The target was an anti-sigma factor antagonist from Balneolaceae: MKYTIKEQFNCVIIKLKGNVMGGPGAEQFREDLHDLIEQDKTNVIVNLGKVKFINSSGLGIIIGALTTMRKAGGNLIICEADKKIENLLMITQLVSVFQHYRTEKEAIEHYQEG

The starting design was a 67-residue minibinder: MSEFIEKMREVAKKYNEEGLEYMVEFAEEVGNEKFLEPHAKAFVKDSEDPEMVKEIIKVLKEAEENQ

Modelled complex:
Amino acid sequence: MKYTIKEQFNCVIIKLKGNVMGGPGAEQFREDLHDLIEQDKTNVIVNLGKVKFINSSGLGIIIGALTTMRKAGGNLIICEADKKIENLLMITQLVSVFQHYRTEKEAIEHYQEG
Amino acid sequence: MSEFIEKMREVAKKYNEEGLEYMVEFAEEVGNEKFLEPHAKAFVKDSEDPEMVKEIIKVLKEAEENQ
């Protein structure tokens, strides 16, 4: 699981890349989220636009991230999910669980409009 | 506590499947195991661990028999 972190004015953008299937990268992802919480940076966007492949394990890791941020008083939203990712969300009945946006700009505007 | 949730948690822990464990915790937190069943079925379809899949199927079948 590979990703980059970019801070914006009122949010943090985590761009996931390649295969999101759990494994060792998931532990680092969790540690980075806890570091963000310690910094009171709890408005998170997960950008899925560079994800090539995701499975049920990877989706569970993202659900864990959502829960973590919400418990800290923040939120996690997603953007740029492709058709395959949208279908996985539908099959697992998670479409209504995530706030999802077509573009990263729209996701950023969600946090800027508060 | 739901027997379905607890048995699925035991499977997730036995096989170190963190994604499934997070889904168990999510379903437990929202008080609605309906989120766990579709996700467990997705694991049956896309997991590369046939032993875990066999146990997930067993838990799913037991839940259907106990309704």

The site centered on a target helix carrying Ser56, Ser57, Gly60, Ile61, Ile63 and Gly64, where the glycines left the backbone accessible. Nearby lay a largely nonpolar patch of Ile91, Thr92, Leu94 and Val97, along with the charged Arg30 and Lys71. The binder met this surface mainly with its second and third helices.

A structure prediction model produced all the structures and binding outcomes described here; none was measured. Each mutant was compared with the parent sequence, meaning the best design up to that point.

## Mutant 1: Tyr22→Trp, Phe35→Tyr

In the binder's second helix, Tyr22 hydrogen-bonded to target Arg30 and lay over Gly60, Ile61 and Gly64; in its third, Phe35 rested on target Leu94 and Val97. The predicted effect was roughly neutral, and the parent sequence stayed. Trp22 retained only Gly64, while Tyr35 kept both partners. New backbone hydrogen bonds from binder Ala42 and Phe43 to target Ser56 may have offset the losses.

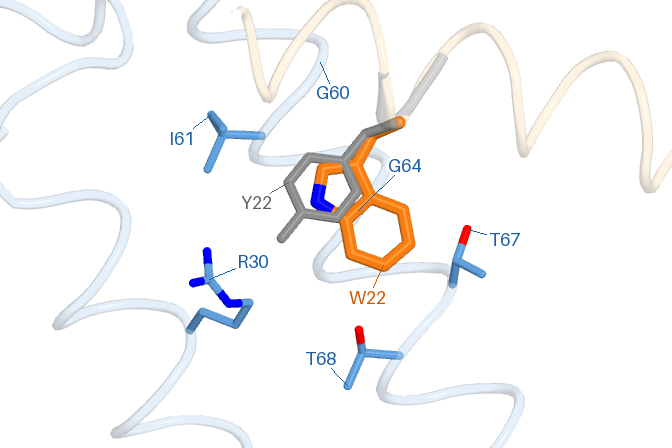
Tyr22→Trp, with the old side chain gray, the new one orange, and target residues including Arg30, Gly60 and Gly64 blue. Dashes in these pictures mark polar contacts in a single prediction; the discussion ignores those that don't recur across predictions.

## Mutant 2: Lys34→Glu

This substitution reversed the charge of a third-helix residue that only grazed target Gln93. The mutant ranked about level with the parent sequence and was not kept. Glu34 found no lasting partner, suggesting that the position was too peripheral for charge to matter much.

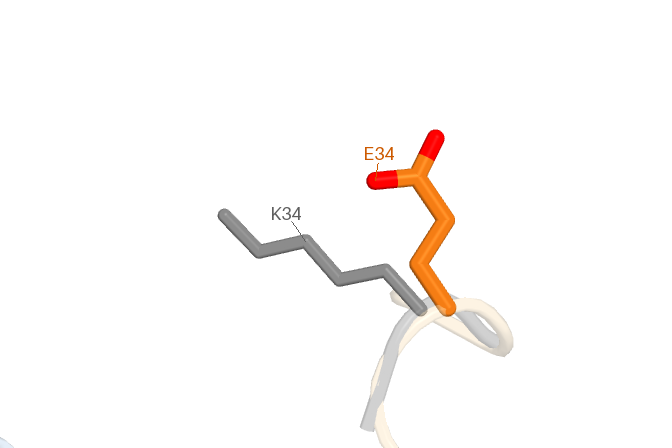
Lys34→Glu, with no target residue near enough to show.

## Mutant 3: Asp46→Ser

Asp46, in the third helix, sat against target Asn55 and hydrogen-bonded to both the backbone and side chain of Ser56. With serine, predicted affinity was lower. Ser46 scarcely reached either residue, and binder His39 lost contact with target Leu59. A short hydroxyl side chain probably could not replace a carboxylate able to accept several hydrogen bonds.

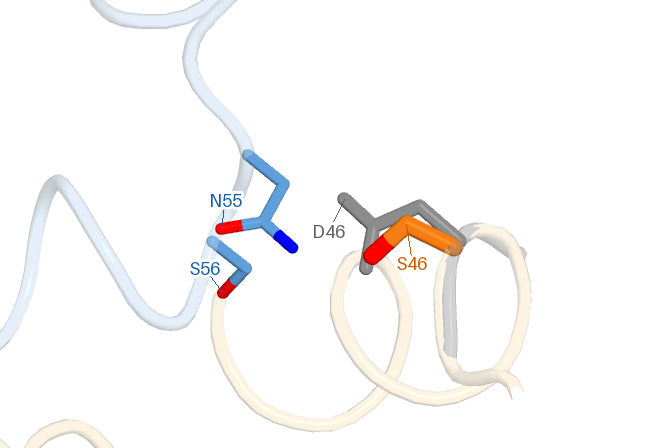
Asp46→Ser beside target Asn55 and Ser56.

## Mutant 4: Asp46→Phe

The same aspartate, with its hydrogen bonds to target Ser56, was exchanged for an aromatic residue. This was computed to be highly unfavorable, and the model could not place the binder reliably. Phenylalanine presumably added bulk where polar bonding was needed.

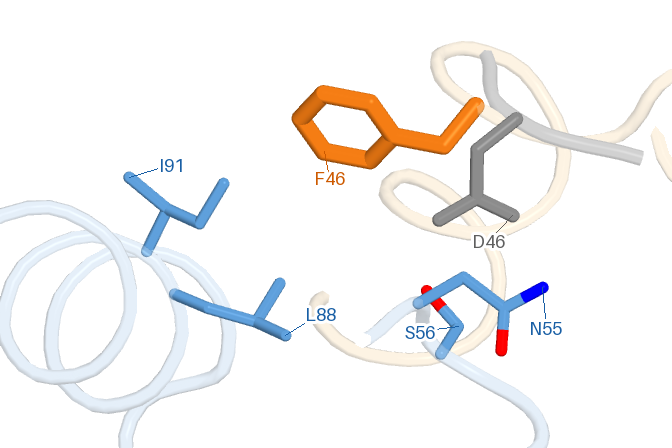
Asp46→Phe with target Asn55, Ser56, Leu88 and Ile91.

## Mutant 5: Glu17→Arg, Gly19→Asn, Asp46→Ser

The binder's loop residue Glu17 hydrogen-bonded to target Ser57, Gly19 in the second helix skimmed target Ser57, Gly60 and Ile61, and Asp46 held target Ser56. The mutant ranked far lower, with no dependable binding geometry. Ser46 had already been unfavorable alone; crowding at position 19 or the charge reversal at 17 may have compounded it.

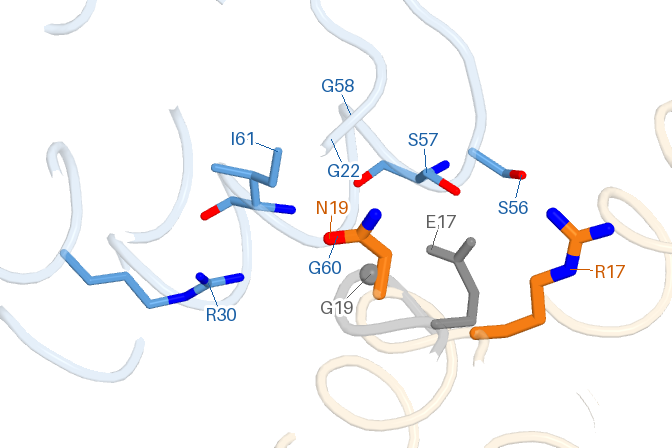
Gly19→Asn and Glu17→Arg near target Arg30, Ser57, Gly60 and Ile61.

## Mutant 6: Glu17→His, Glu18→Lys, Tyr22→Ile

Binder Glu17 bonded to target Ser57, while Glu18 and Tyr22 both engaged target Arg30, through a salt bridge and a hydrogen bond respectively. By the model, this mutant was much less likely to bind. Its placement was uncertain, but replacing both partners of Arg30, one with a like charge, was a plausible cause.

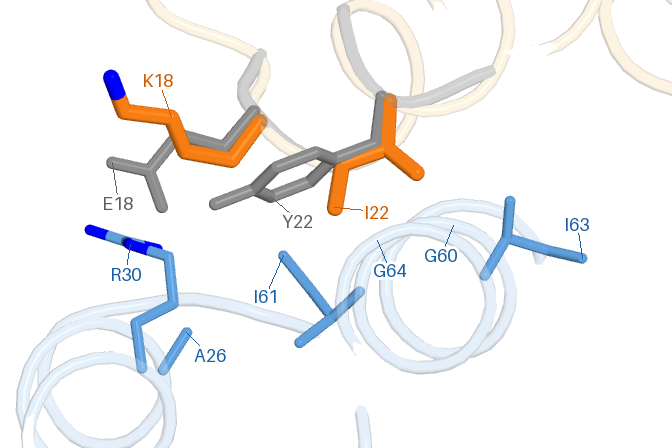
Tyr22→Ile and Glu18→Lys, superimposed on the parent's pose, near target Arg30, Gly60, Ile61 and Gly64.

## Mutant 7: Phe26→Ile

From the second helix, Phe26 spanned target Ile63 and Val97. The predicted effect of this single substitution was strongly negative, and no convincing complex emerged. Hydrophobicity alone was apparently insufficient: the shorter, branched isoleucine probably lacked the reach and flat face of the ring.

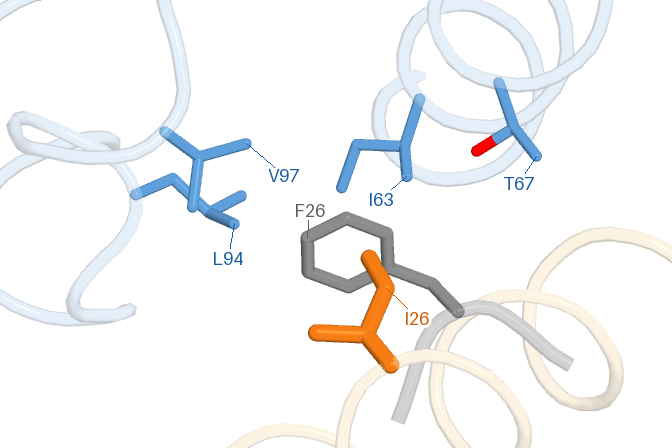
Phe26→Ile among target Ile63, Thr67, Leu94 and Val97.

## Mutant 8: Met23→Arg, Glu29→Lys, Phe35→Leu

In the second helix, Met23 touched target Gly60 and Ile63, and Glu29 formed a salt bridge with target Lys71. Binder Phe35 covered target Leu94 and Val97. Predicted affinity was far lower, and the binding mode was unresolved. A buried arginine, repulsion from Lys71 and the missing ring could each have contributed.

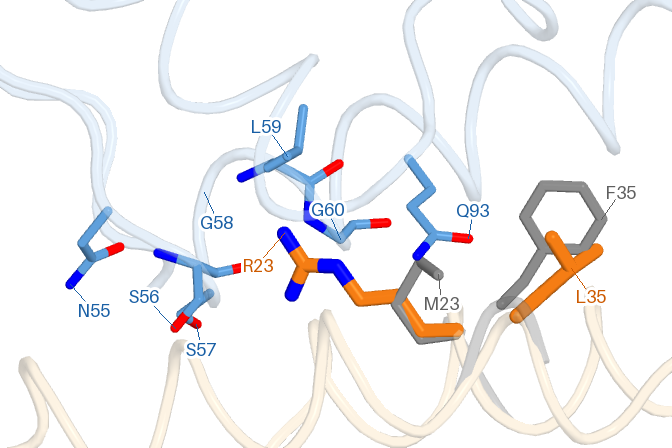
Met23→Arg and Phe35→Leu, overlaid on the parent's pose, with target residues including Ser56, Leu59, Gly60 and Gln93.

## Mutant 9: Glu17→Gln, Glu18→Lys, Ala42→Val

The two binder glutamates engaged target Ser57 and Arg30, while Ala42 in the third helix just brushed target Ser56 and Thr92. The combination ranked lower. Gln17 lost the hydrogen bond, and Lys18 traded the salt bridge for a glancing contact with target Glu27. Val42 did settle against target Ser56, Ile91 and Thr92, but the polar losses probably outweighed that packing.

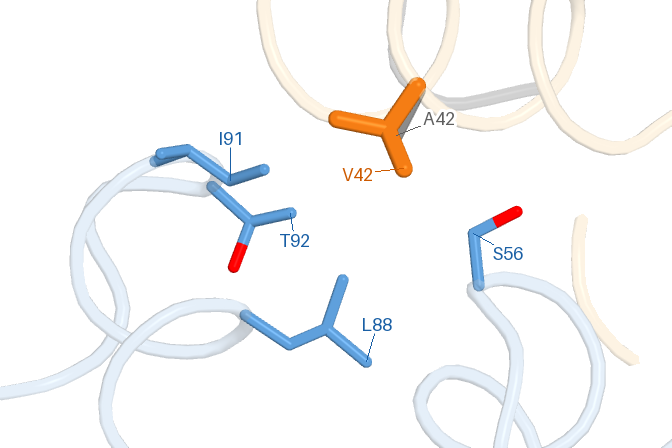
Ala42→Val with target Ser56, Leu88, Ile91 and Thr92.

## Mutant 10: His39→Phe

His39, in the third helix, hydrogen-bonded to the backbone of target Ser56 and leaned on Ser56 and Leu59. The substitution was computed to be favorable, and Phe39 entered the parent sequence. Its ring contacted target Ser56, Gly60 and Thr92. Binder Ala42 also reached target Ile91, and the backbone of binder Phe43 bonded to target Ser56. A nonpolar ring seemed to fit well enough to repay the lost histidine hydrogen bond.

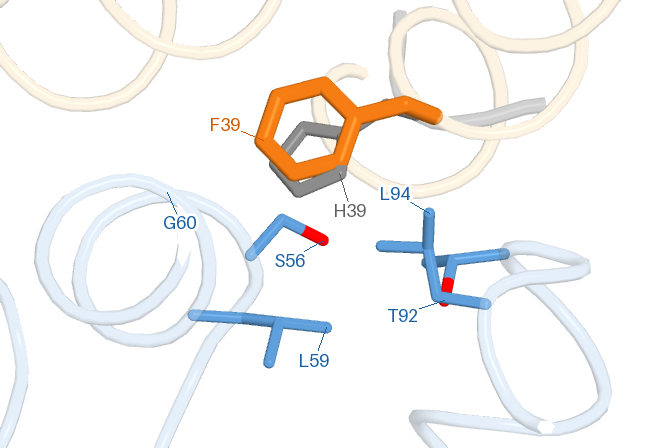
His39→Phe amid target Ser56, Leu59, Gly60, Thr92 and Leu94.

## Mutant 11: Phe35→Tyr, Pro38→Ala

Along the third helix, Phe35 lay on target Leu94 and Val97, and Pro38 on target Thr92 and Gln93. Predicted affinity was higher, and both substitutions were carried forward. The new residues kept the same partners, so contacts did not explain the gain. Alanine may have stabilized the helix by restoring a backbone amide hydrogen, but it was never tested alone.

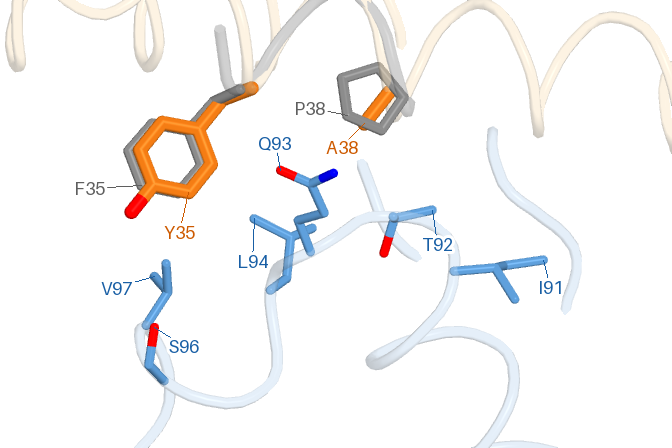
Phe35→Tyr and Pro38→Ala facing target Thr92, Gln93, Leu94 and Val97.

## Mutant 12: Gly19→Leu, Phe39→Tyr

Binder Gly19 lightly touched target Ser57, Gly60 and Ile61, while Phe39 sat against target Ser56, Gly60 and Thr92. The model judged this mutant far less likely to bind and gave it no reliable orientation. Both substitutions added atoms near the target helix, where there may have been no room for a leucine or an extra hydroxyl.

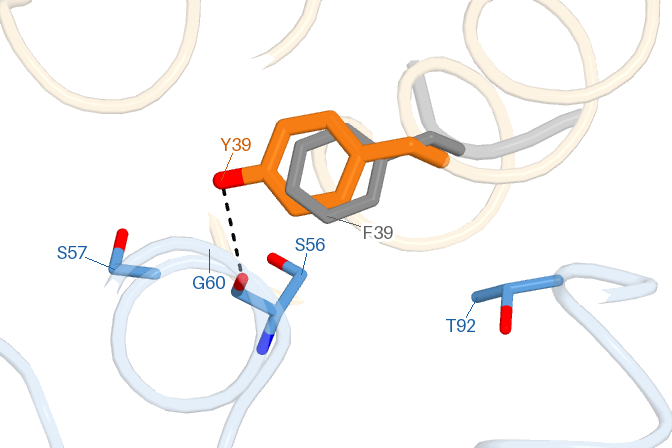
Phe39→Tyr near target Ser56, Ser57, Gly60 and Thr92.

## Mutant 13: Tyr22→Leu, Tyr35→Phe

In the parent sequence, Tyr22 covered target Gly60, Ile61 and Gly64, and Tyr35 covered target Leu94 and Val97. The predicted effect was negative. Yet all those contacts survived, with Phe35 adding target Gln93 and binder Glu18 adding target Ile61. The contacts offered no explanation, and neither substitution could be singled out.

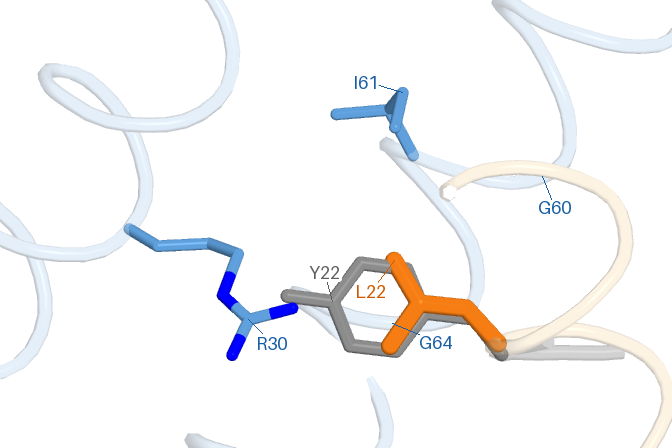
Tyr22→Leu with target Arg30, Gly60, Ile61 and Gly64.

## Mutant 14: Glu48→Phe

Glu48, in a loop beyond the third helix, made only marginal contact with target Met21. The mutant ranked higher and became the parent sequence. Phe48 nestled against target Met21 and Phe53, and the backbone of binder Asp46 gained a hydrogen bond to target Asn55. The ring likely extended the interface over a nonpolar surface poorly suited to glutamate.

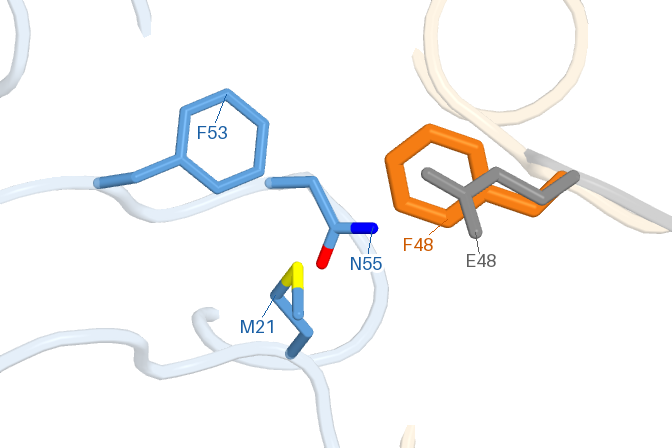
Glu48→Phe beside target Met21, Phe53 and Asn55.

## Mutant 15: Met23→His, Ala38→Val

Binder Met23 now rested on target Ile63 and Leu94, and Ala38 on target Thr92 and Gln93. The pair was computed to be unfavorable. His23 left the methionine's partners, touching target Leu59 and Gly60 and hydrogen-bonding to the backbone of Ser56 and Gly60. Val38 kept only Thr92, and binder Tyr35 lost target Val97. The new hydrogen bonds apparently did not compensate for the rearranged packing.

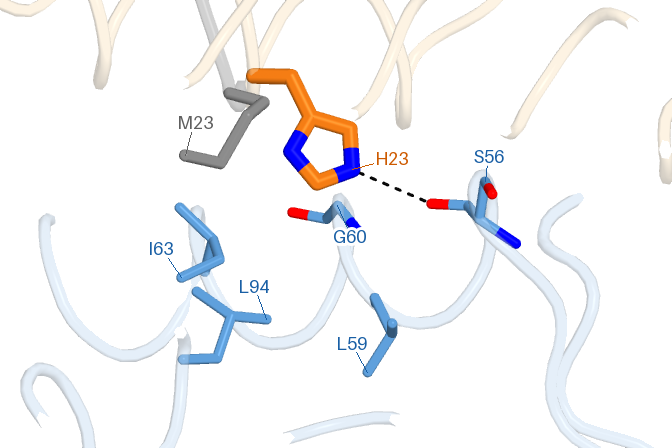
Met23→His among target Ser56, Leu59, Gly60, Ile63 and Leu94.

## Mutant 16: Tyr22→Asn, Ala42→Val, Phe43→Met

Binder Tyr22 lay across target Gly60, Ile61 and Gly64; in the third helix, Ala42 touched target Ile91, and Phe43 met target Ser56 and Ser57. The predicted effect was positive, and all three substitutions were kept. Asn22 hydrogen-bonded to the backbone of Gly60 while staying against Gly64, Val42 added target Thr92, and Met43 preserved the serine contacts. Either the bond to accessible backbone or the fuller packing of valine could have helped, but their shares were not separable.

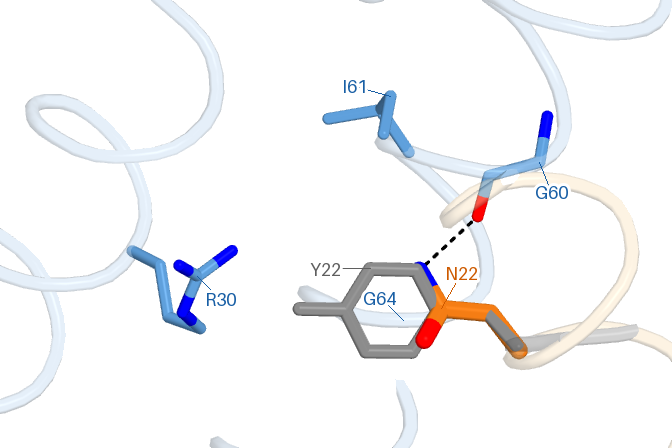
Tyr22→Asn near target Arg30, Gly60, Ile61 and Gly64.

## The final design

Mutant 16 was the best overall and ranked far higher than the start, with a confidently predicted interface. It carried Tyr22→Asn, Phe35→Tyr, Pro38→Ala, His39→Phe, Ala42→Val, Phe43→Met and Glu48→Phe.

Its sequence was: MSEFIEKMREVAKKYNEEGLENMVEFAEEVGNEKYLEAFAKVMVKDSFDPEMVKEIIKVLKEAEENQ

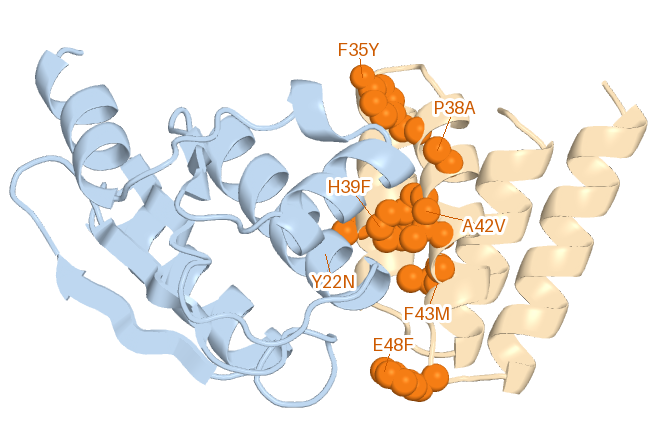
The final complex, with the target pale blue, the binder pale orange, and side chains that differ from the start as orange spheres.

The predictions favored a nonpolar core with well-placed polar anchors. The clearest evidence came from single binder substitutions, which supported Phe26 across target Ile63 and Val97, Phe39 against target Ser56 and Gly60, Phe48 on target Met21 and Phe53, and Asp46 hydrogen-bonded to target Ser56.

Other preferences rested on combined substitutions and were less certain. On the binder, Met23, Tyr35, Ala38 and Val42 covered the target patch around Leu94, Met43 lay against the target serines, and Asn22 bonded to the target backbone. Glu17, Glu18 and Glu29 supplied acidic partners for target Ser57, Arg30 and Lys71, respectively.

The model disfavored isoleucine at binder position 26 and serine or phenylalanine at 46. It also ranked lower every combination that put lysine at 18 or 29, enlarged Gly19, placed arginine or histidine at 23, or added a hydroxyl to Phe39.